Designing a minibinder against coactosin-like protein

A phenylalanine sits at the start of a helix on coactosin-like protein, offering its aromatic ring to a binder. A leucine and a valine on the same helix extend this nonpolar surface, and charged side chains lie around it. The binder facing this site is a helical minibinder of 64 residues. All structures and binding changes described here are a computational model's predictions, not experimental observations.

Target sequence: MSDASDPAILEAYNDVRNDKTDTDWLAVTYADDSKKKWKLVGKGTGGLEELKGILTEDFRGYGYLRVITGDELSKRAKFVFIRYIGEKVKFLDRATLGVHQADVEKVISEKSINIEASTHGELIYGDIEKRVKIAGGANYGVGK

Starting binder sequence: SRERRIRKIRKQMREVREAQRQLREKMRRKRRRGEGPSEEDREDERYLRELMEYLERELREALQ

Predicted starting complex, target first:
């Protein structure tokens, strides 16, 4: 059980979801090695590439990213929940993150898809946009 | 829904089992080098066991 109640996290989540803000990403990790509390690591307006600056080889935690999917008929904001486990992260932390994911999702509650990644090469905006479009046909929050 | 919760719990259990497997392999490699398990290894083993026990309880509740 872990605690994601730091109001900075909810505030950042609301910023990312709000069409009127420029904020398009946030990241959270454990506040310390006890793994009992979550903290906001950062938020910003620079999209996936700025978020990647936080997602180092030692990072273990979650990102949340606003993605614009567009075709001629409509453009919509979609939201991606990213579990990131850098390559130097211990396998124990992978299992721990999995158990604690629900605690983070209580706050970061609405998303179109979940992505898991360990390297920047697995996080390509065009690929993410495509995955979000495919998931749009089953956009109920189930299994995300 | 209950089905989503069960699927999530089972996925988490698979991840914990994989971590347990990797820890056992790490300890086996150390034994081949003539080393015993460290206190950190023993703490990690306890922690993973506790996580699995927690998830087993969660699964039982979800299946009711």
């Amino acid at each position: 059980m872990s605690d994601a109640s730091d109001p900075a996290i909810l505030e950042a989540y609301n910023d990312v979801r709000n069409d009127k803000t420029d904020t398009d990403w946030l990241a959270v990790t454990y506040a310390d090695d006890s793994k009992k509390k979550w903290k906001l690591v950062g938020k910003g307006t620079g999209g996936l590439e700025e978020l990647k600056g936080i997602l180092t080889e030692d990072f273990r935690g979650y990102g949340y990213l606003r993605v614009i999917t567009g075709d001629e008929l409509s453009k919509r904001a979609k939201f991606v929940f990213i579990r990131y486990i850098g390559e130097k992260v211990k396998f124990l932390d992978r299992a721990t993150l999995g158990v604690h994911q629900a605690d983070v999702e209580k706050v970061i509650s609405e998303k179109s898809i979940n992505i898991e990644a360990s390297t920047h090469g697995e996080l390509i905006y065009g690929d993410i946009e495509k995955r979000v479009k495919i998931a749009g046909g089953a956009n109920y929050g189930v299994g995300k | 829904s209950r089905e989503r919760r069960i699927r999530k719990i089972r996925k988490q259990m698979r991840e914990v089992r994989e971590a347990q497997r990797q820890l056992r392999e790490k300890m086996r490699r150390k034994r081949r080098r003539g080393e015993g398990p460290s206190e950190e290894d023993r703490e990690d083993e306890r922690y993973l066991r506790e996580l699995m026990e927690y998830l087993e309880r969660e699964l039982r509740e979800a299946l009711q």

At the start, the binder's first helix lies against target Phe91 and Gly98 and forms salt bridges to Arg83 and Glu105. Its second helix covers target Leu92, Thr96 and Val99 and forms a salt bridge to Lys90. Each variant is made from the best design so far and compared with it. Swaps come in pairs, so an outcome belongs to the pair.

The first variant, D44Y+Y47P, changes binder Asp44, which rests on target Leu92, and Tyr47, which covers Leu92 and Thr96. It ranks lower than the start. No reliable bound arrangement emerges, so there are no new contacts to read. Proline lacks a backbone amide hydrogen and may disrupt the second helix.

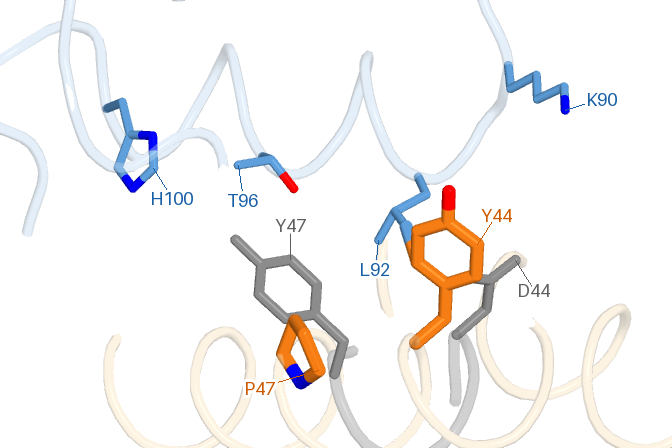
D44Y+Y47P is shown with old side chains in gray, new ones in orange, and target Lys90, Leu92, Thr96 and His100 in blue. These views use one predicted model apiece and draw its polar contacts as dashes; a bond that most other predictions lack is treated as absent in the text.

R4E+Y47E puts glutamates in place of binder Arg4, which has no lasting target contact, and the same Tyr47. Predicted binding is stronger, and both swaps are kept. Glu47 still touches target Leu92 and adds a salt bridge to Lys35, a plausible source of the gain, while Glu4 finds no steady partner. Binder Gln12 also gains contact with target Val99, and Leu51 with Thr96, although binder Lys8 loses its bridge to Glu105.

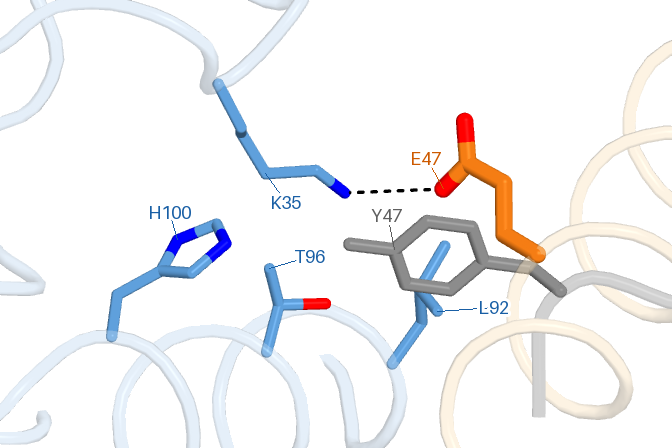
Y47E is shown beside target Lys35, Leu92, Thr96 and His100.

E47Y+L51Y restores tyrosine in place of that bridging glutamate and enlarges binder Leu51, which sits against target Ala95, Thr96 and Val99. The pair is predicted to destabilize the complex greatly. The binder can no longer be placed with confidence. Since the starting design accommodates Tyr47, crowding at position 51 is the likelier cause.

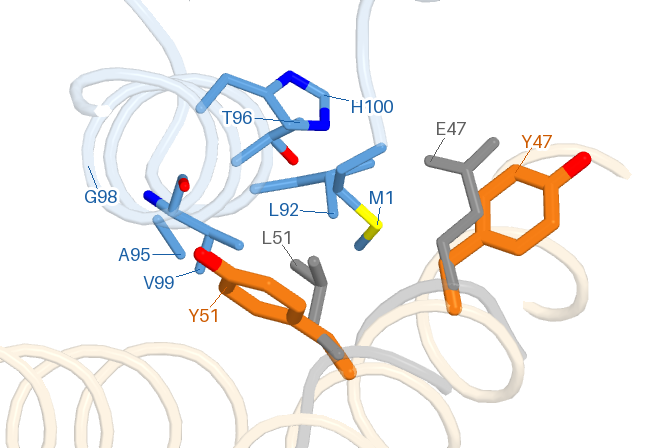
E47Y+L51Y is laid onto the earlier design's pose, near target Leu92, Ala95, Thr96 and Val99.

E47A+L51F trims the partner of target Lys35 to alanine and gives the leucine on Ala95, Thr96 and Val99 a different aromatic replacement. This variant ranks far lower. Its placement is also uncertain. Phenylalanine preserves the hydrophobicity, so shape may matter at position 51, though the salt bridge is removed here too.

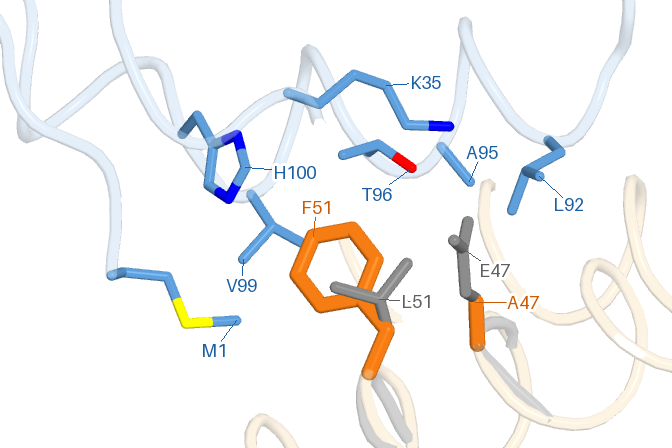
E47A+L51F is overlaid on the earlier pose, with target Lys35, Leu92, Ala95, Thr96 and Val99.

In Q22E+L55S, the affected binder residues are Gln22, against target Phe91, and Leu55, against Val99. Predicted binding is much stronger, making this the best design so far. Glu22 stays on Phe91, while Ser55 only grazes Val99. Binder Leu23 now reaches Phe91 and Lys8 regains Glu105, as Gln12 gives up its packing and backbone hydrogen bond with target Gly98. The binder may be settling differently on the site, since contacts at the swapped positions alone do not explain so large a gain.

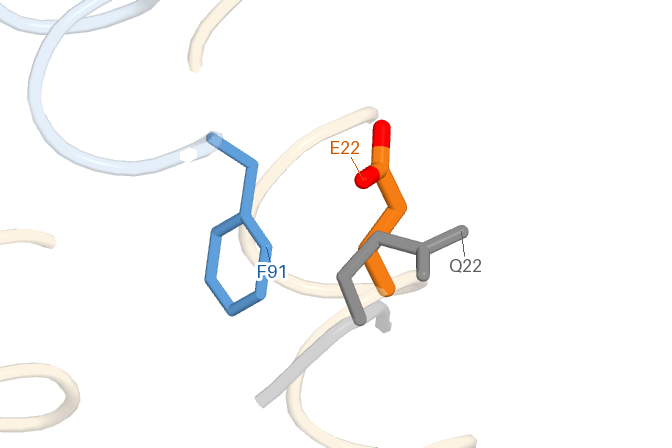
Q22E is shown next to target Phe91.

Q12I+D44T introduces two beta-branched side chains. Binder Gln12 currently touches target Val99, and Asp44 lies on Leu92 while pairing with Lys90. The swaps are predicted to be strongly deleterious. There is no dependable structure to inspect, but threonine cannot keep the salt bridge, and branching near the backbone may fit poorly at either position.

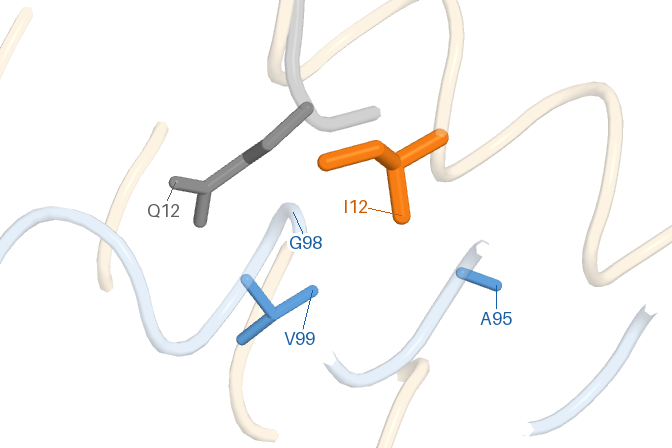
Q12I is shown with target Ala95, Gly98 and Val99.

A19I+L48Y adds bulk at binder Ala19, which meets target Phe91, and Leu48, which meets Leu92. Predicted binding is far weaker. The model finds no convincing way to seat the binder, perhaps because these closely packed positions have little spare room.

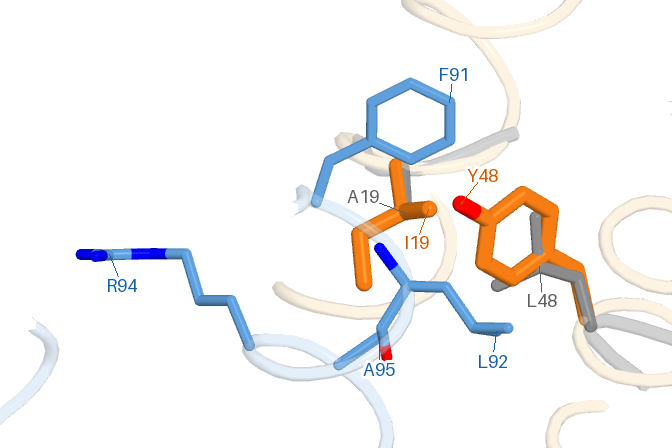
A19I+L48Y is superimposed on the earlier pose, beside target Phe91, Leu92, Arg94 and Ala95.

K8R+Q12V changes binder Lys8, the partner of target Glu105, along with Gln12 on Val99. The variant ranks lower. Arg8 retains the salt bridge, and Val12 touches both Gly98 and Val99, so the contacts do not account for the drop. Touching more of the target need not improve a design.

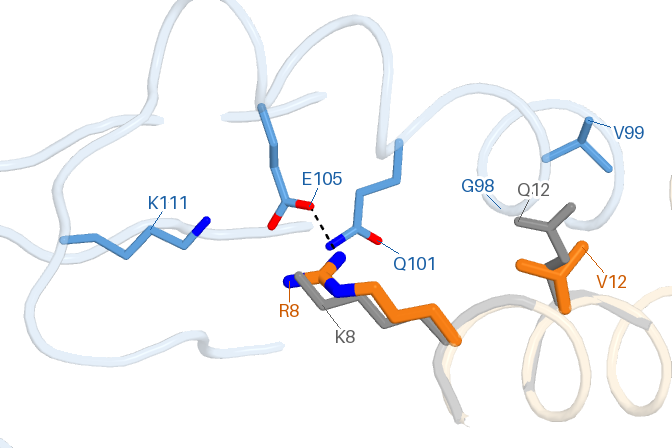
K8R+Q12V is shown among target Gly98, Val99, Gln101, Glu105 and Lys111.

E22Q+E47H removes the negative charges of binder Glu22, on target Phe91, and Glu47, on Lys35 and Leu92. The pair is predicted to be neutral and is not carried forward. Gln22 keeps the Phe91 contact, while His47 stays on Leu92 and forms a hydrogen bond to target Thr96. That bond may compensate for the lost salt bridge.

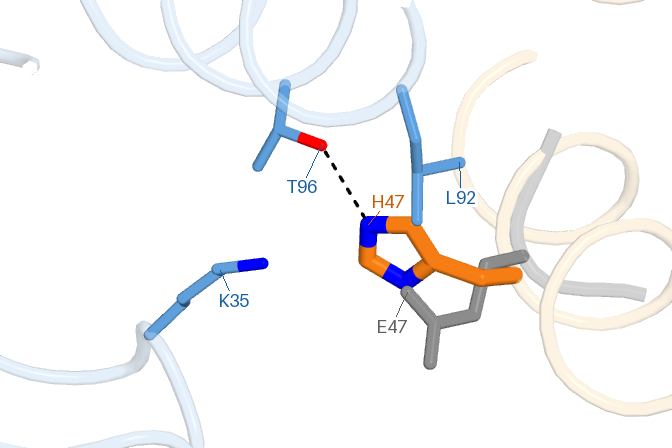
E47H is shown with target Lys35, Leu92 and Thr96.

Q12K+E22Y places a lysine where binder Gln12 meets target Val99 and a tyrosine where Glu22 meets Phe91. It is predicted to destabilize the complex severely. The new contacts cannot be assigned reliably. A long, charged side chain beside nonpolar Val99 could be costly, as could the bulkier ring at position 22.

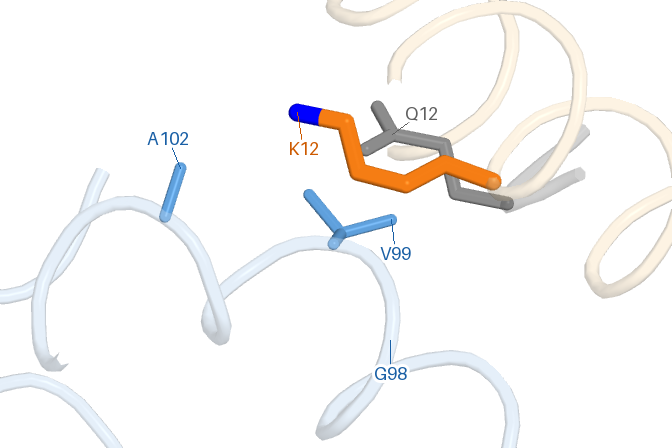
Q12K is shown near target Gly98, Val99 and Ala102.

Q12R+E22D alters the same neighbors of target Val99 and Phe91, this time with arginine and a shorter acid. It ranks far lower, again without a trustworthy bound structure. Arginine may pose the same difficulty as lysine, and aspartate offers one less methylene to lay against the ring.

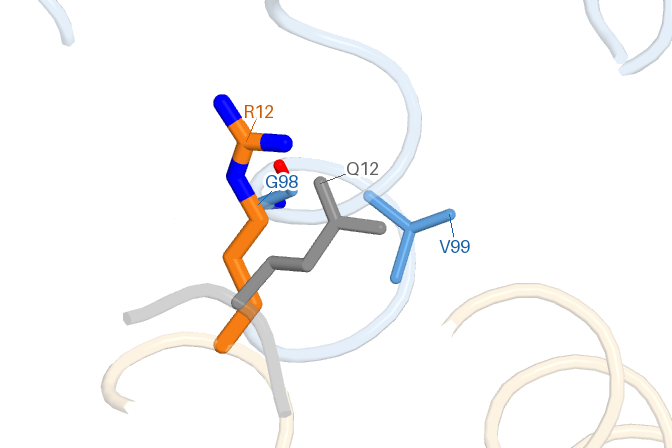
Q12R is shown beside target Gly98 and Val99.

Q12I+D44Y replaces binder Gln12, on target Val99, and Asp44, on Lys90 and Leu92. Predicted binding is much weaker. The binder shifts, with Ile12 touching target Ala95, Gly98 and Val99, and Tyr44 keeping Leu92 but not the Lys90 bridge. Binder Glu15 gains contact with target Phe91, and Tyr54 with His100. However, the bridges from binder Lys8 to Glu105 and from Glu15 to Arg83 break. These losses probably outweigh both the added packing and the separation of binder Lys11 from the like-charged Arg83.

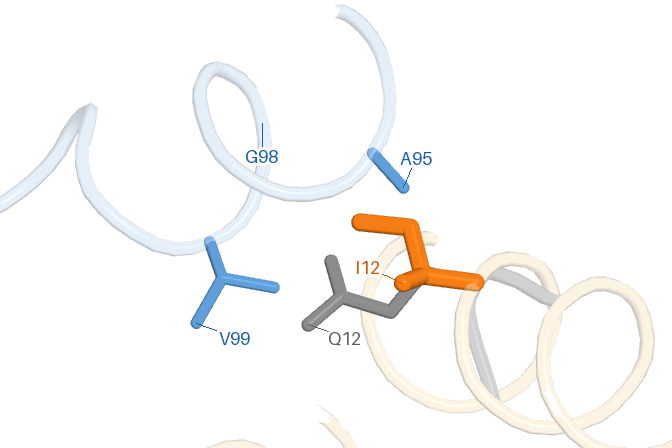
Q12I is shown with the old binder laid onto the new pose, near target Ala95, Gly98 and Val99.

Q12A+K26L shrinks binder Gln12 opposite target Val99 and replaces Lys26, which has no consistent target contact. The pair is predicted to be beneficial and joins the best design so far. Ala12 still touches Val99, and Leu26 makes no steady contact. Alanine favors helices and may supply the packing without crowding, although an indirect contribution from Leu26 cannot be excluded.

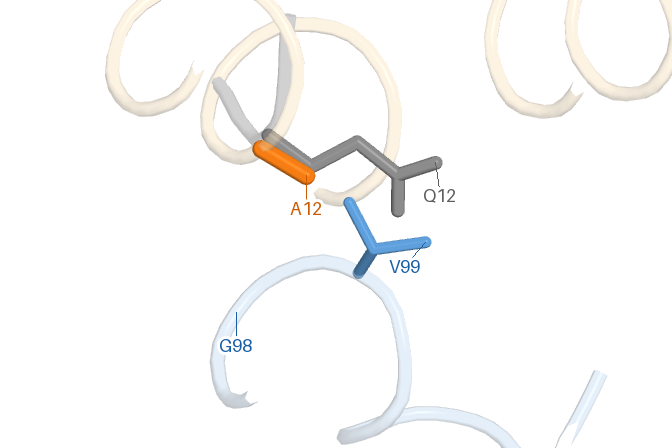
Q12A is shown opposite target Gly98 and Val99.

E22V+E47N exchanges binder Glu22, against target Phe91, and Glu47, against Lys35 and Leu92. Predicted binding is weaker. Val22 still meets Phe91, but Asn47 has no persistent partner, and binder Leu51 loses target Ala95. A looser hold by the second helix is a likely explanation.

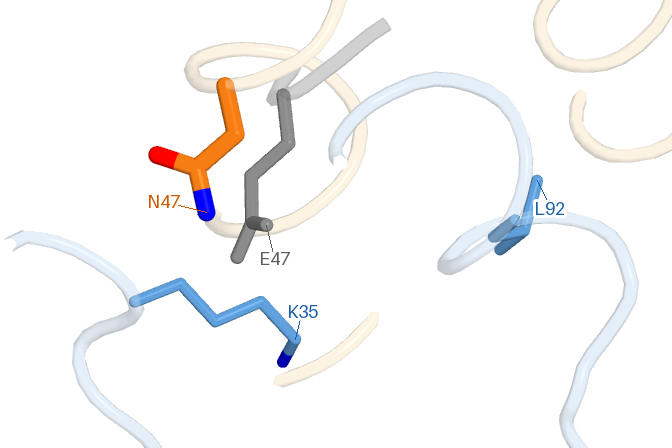
E47N is shown with target Lys35 and Leu92.

E40A+Y54Q changes binder Glu40, which pairs with target Lys90, and Tyr54, which lies across Met1 and Val99. It is predicted to destabilize the complex. Ala40 loses steady contact, Gln54 trades the ring's packing for a hydrogen bond to the Met1 backbone, and binder Leu51 slips off Ala95. The new bond apparently does not repay those losses.

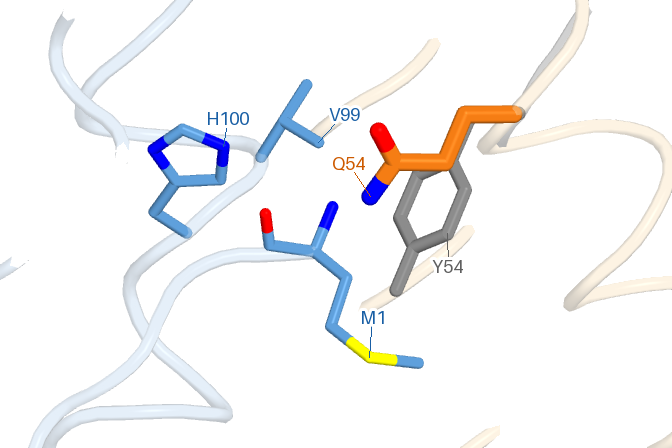
Y54Q is shown near target Met1, Val99 and His100.

E22N+L23M alters binder Glu22 and Leu23, both of which rest on target Phe91. This variant ranks far lower. Its bound geometry is unresolved, but a shorter polar residue beside a more flexible nonpolar one may cradle the ring less well.

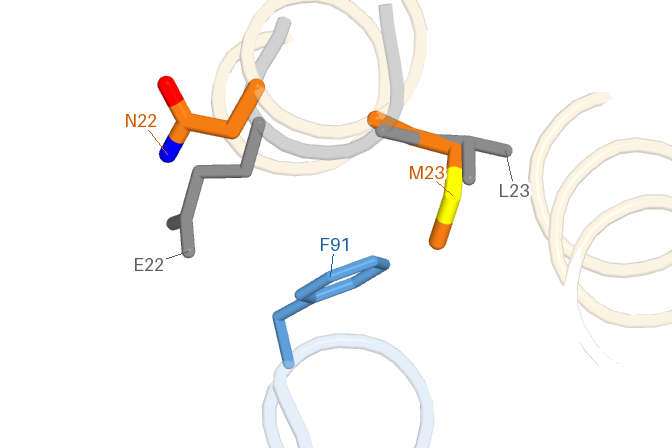
E22N+L23M is laid onto the earlier design's pose, next to target Phe91.

The best design overall carries R4E+Q12A+Q22E+K26L+Y47E+L55S. It ranks far higher than the start, and its interface is predicted with confidence.

Final binder sequence: SREERIRKIRKAMREVREAQRELRELMRRKRRRGEGPSEEDREDERELRELMEYSERELREALQ

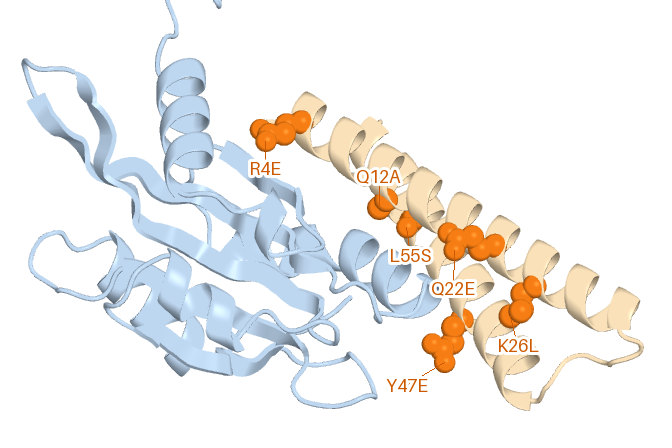
The whole final complex is shown with the target in pale blue, the binder in pale orange, and side chains that differ from the start as orange spheres.

The predictions favor a binder that fits closely over the target's nonpolar helix. Binder Ala19, Glu22 and Leu23 surround target Phe91, while Asp44, Glu47 and Leu48 cover Leu92. Binder Leu51 spans target Ala95, Thr96 and Val99, with Ala12 and Tyr54 also meeting Val99. The favored combinations have small residues at positions 12 and 19, leucines at 23, 48 and 51, an aromatic ring at 54, and a side chain of glutamate or glutamine length at 22. Position 55 does not appear to need a large hydrophobic residue.

Around this core, the predictions favor complementary charges: binder Lys8 with target Glu105, Lys11 with Glu116, Glu15 with Arg83, Glu40 with Lys90, and Glu47 with Lys35. A hydrogen-bonding histidine may also serve at 47. With the caution that every swap was judged alongside another, they disfavor aromatic rings at 44, 48 and 51, added bulk at 19, beta-branched or positively charged residues at 12, shortened side chains at 22 and 47, proline within the second helix, and extra packing gained at the expense of the surrounding salt bridges.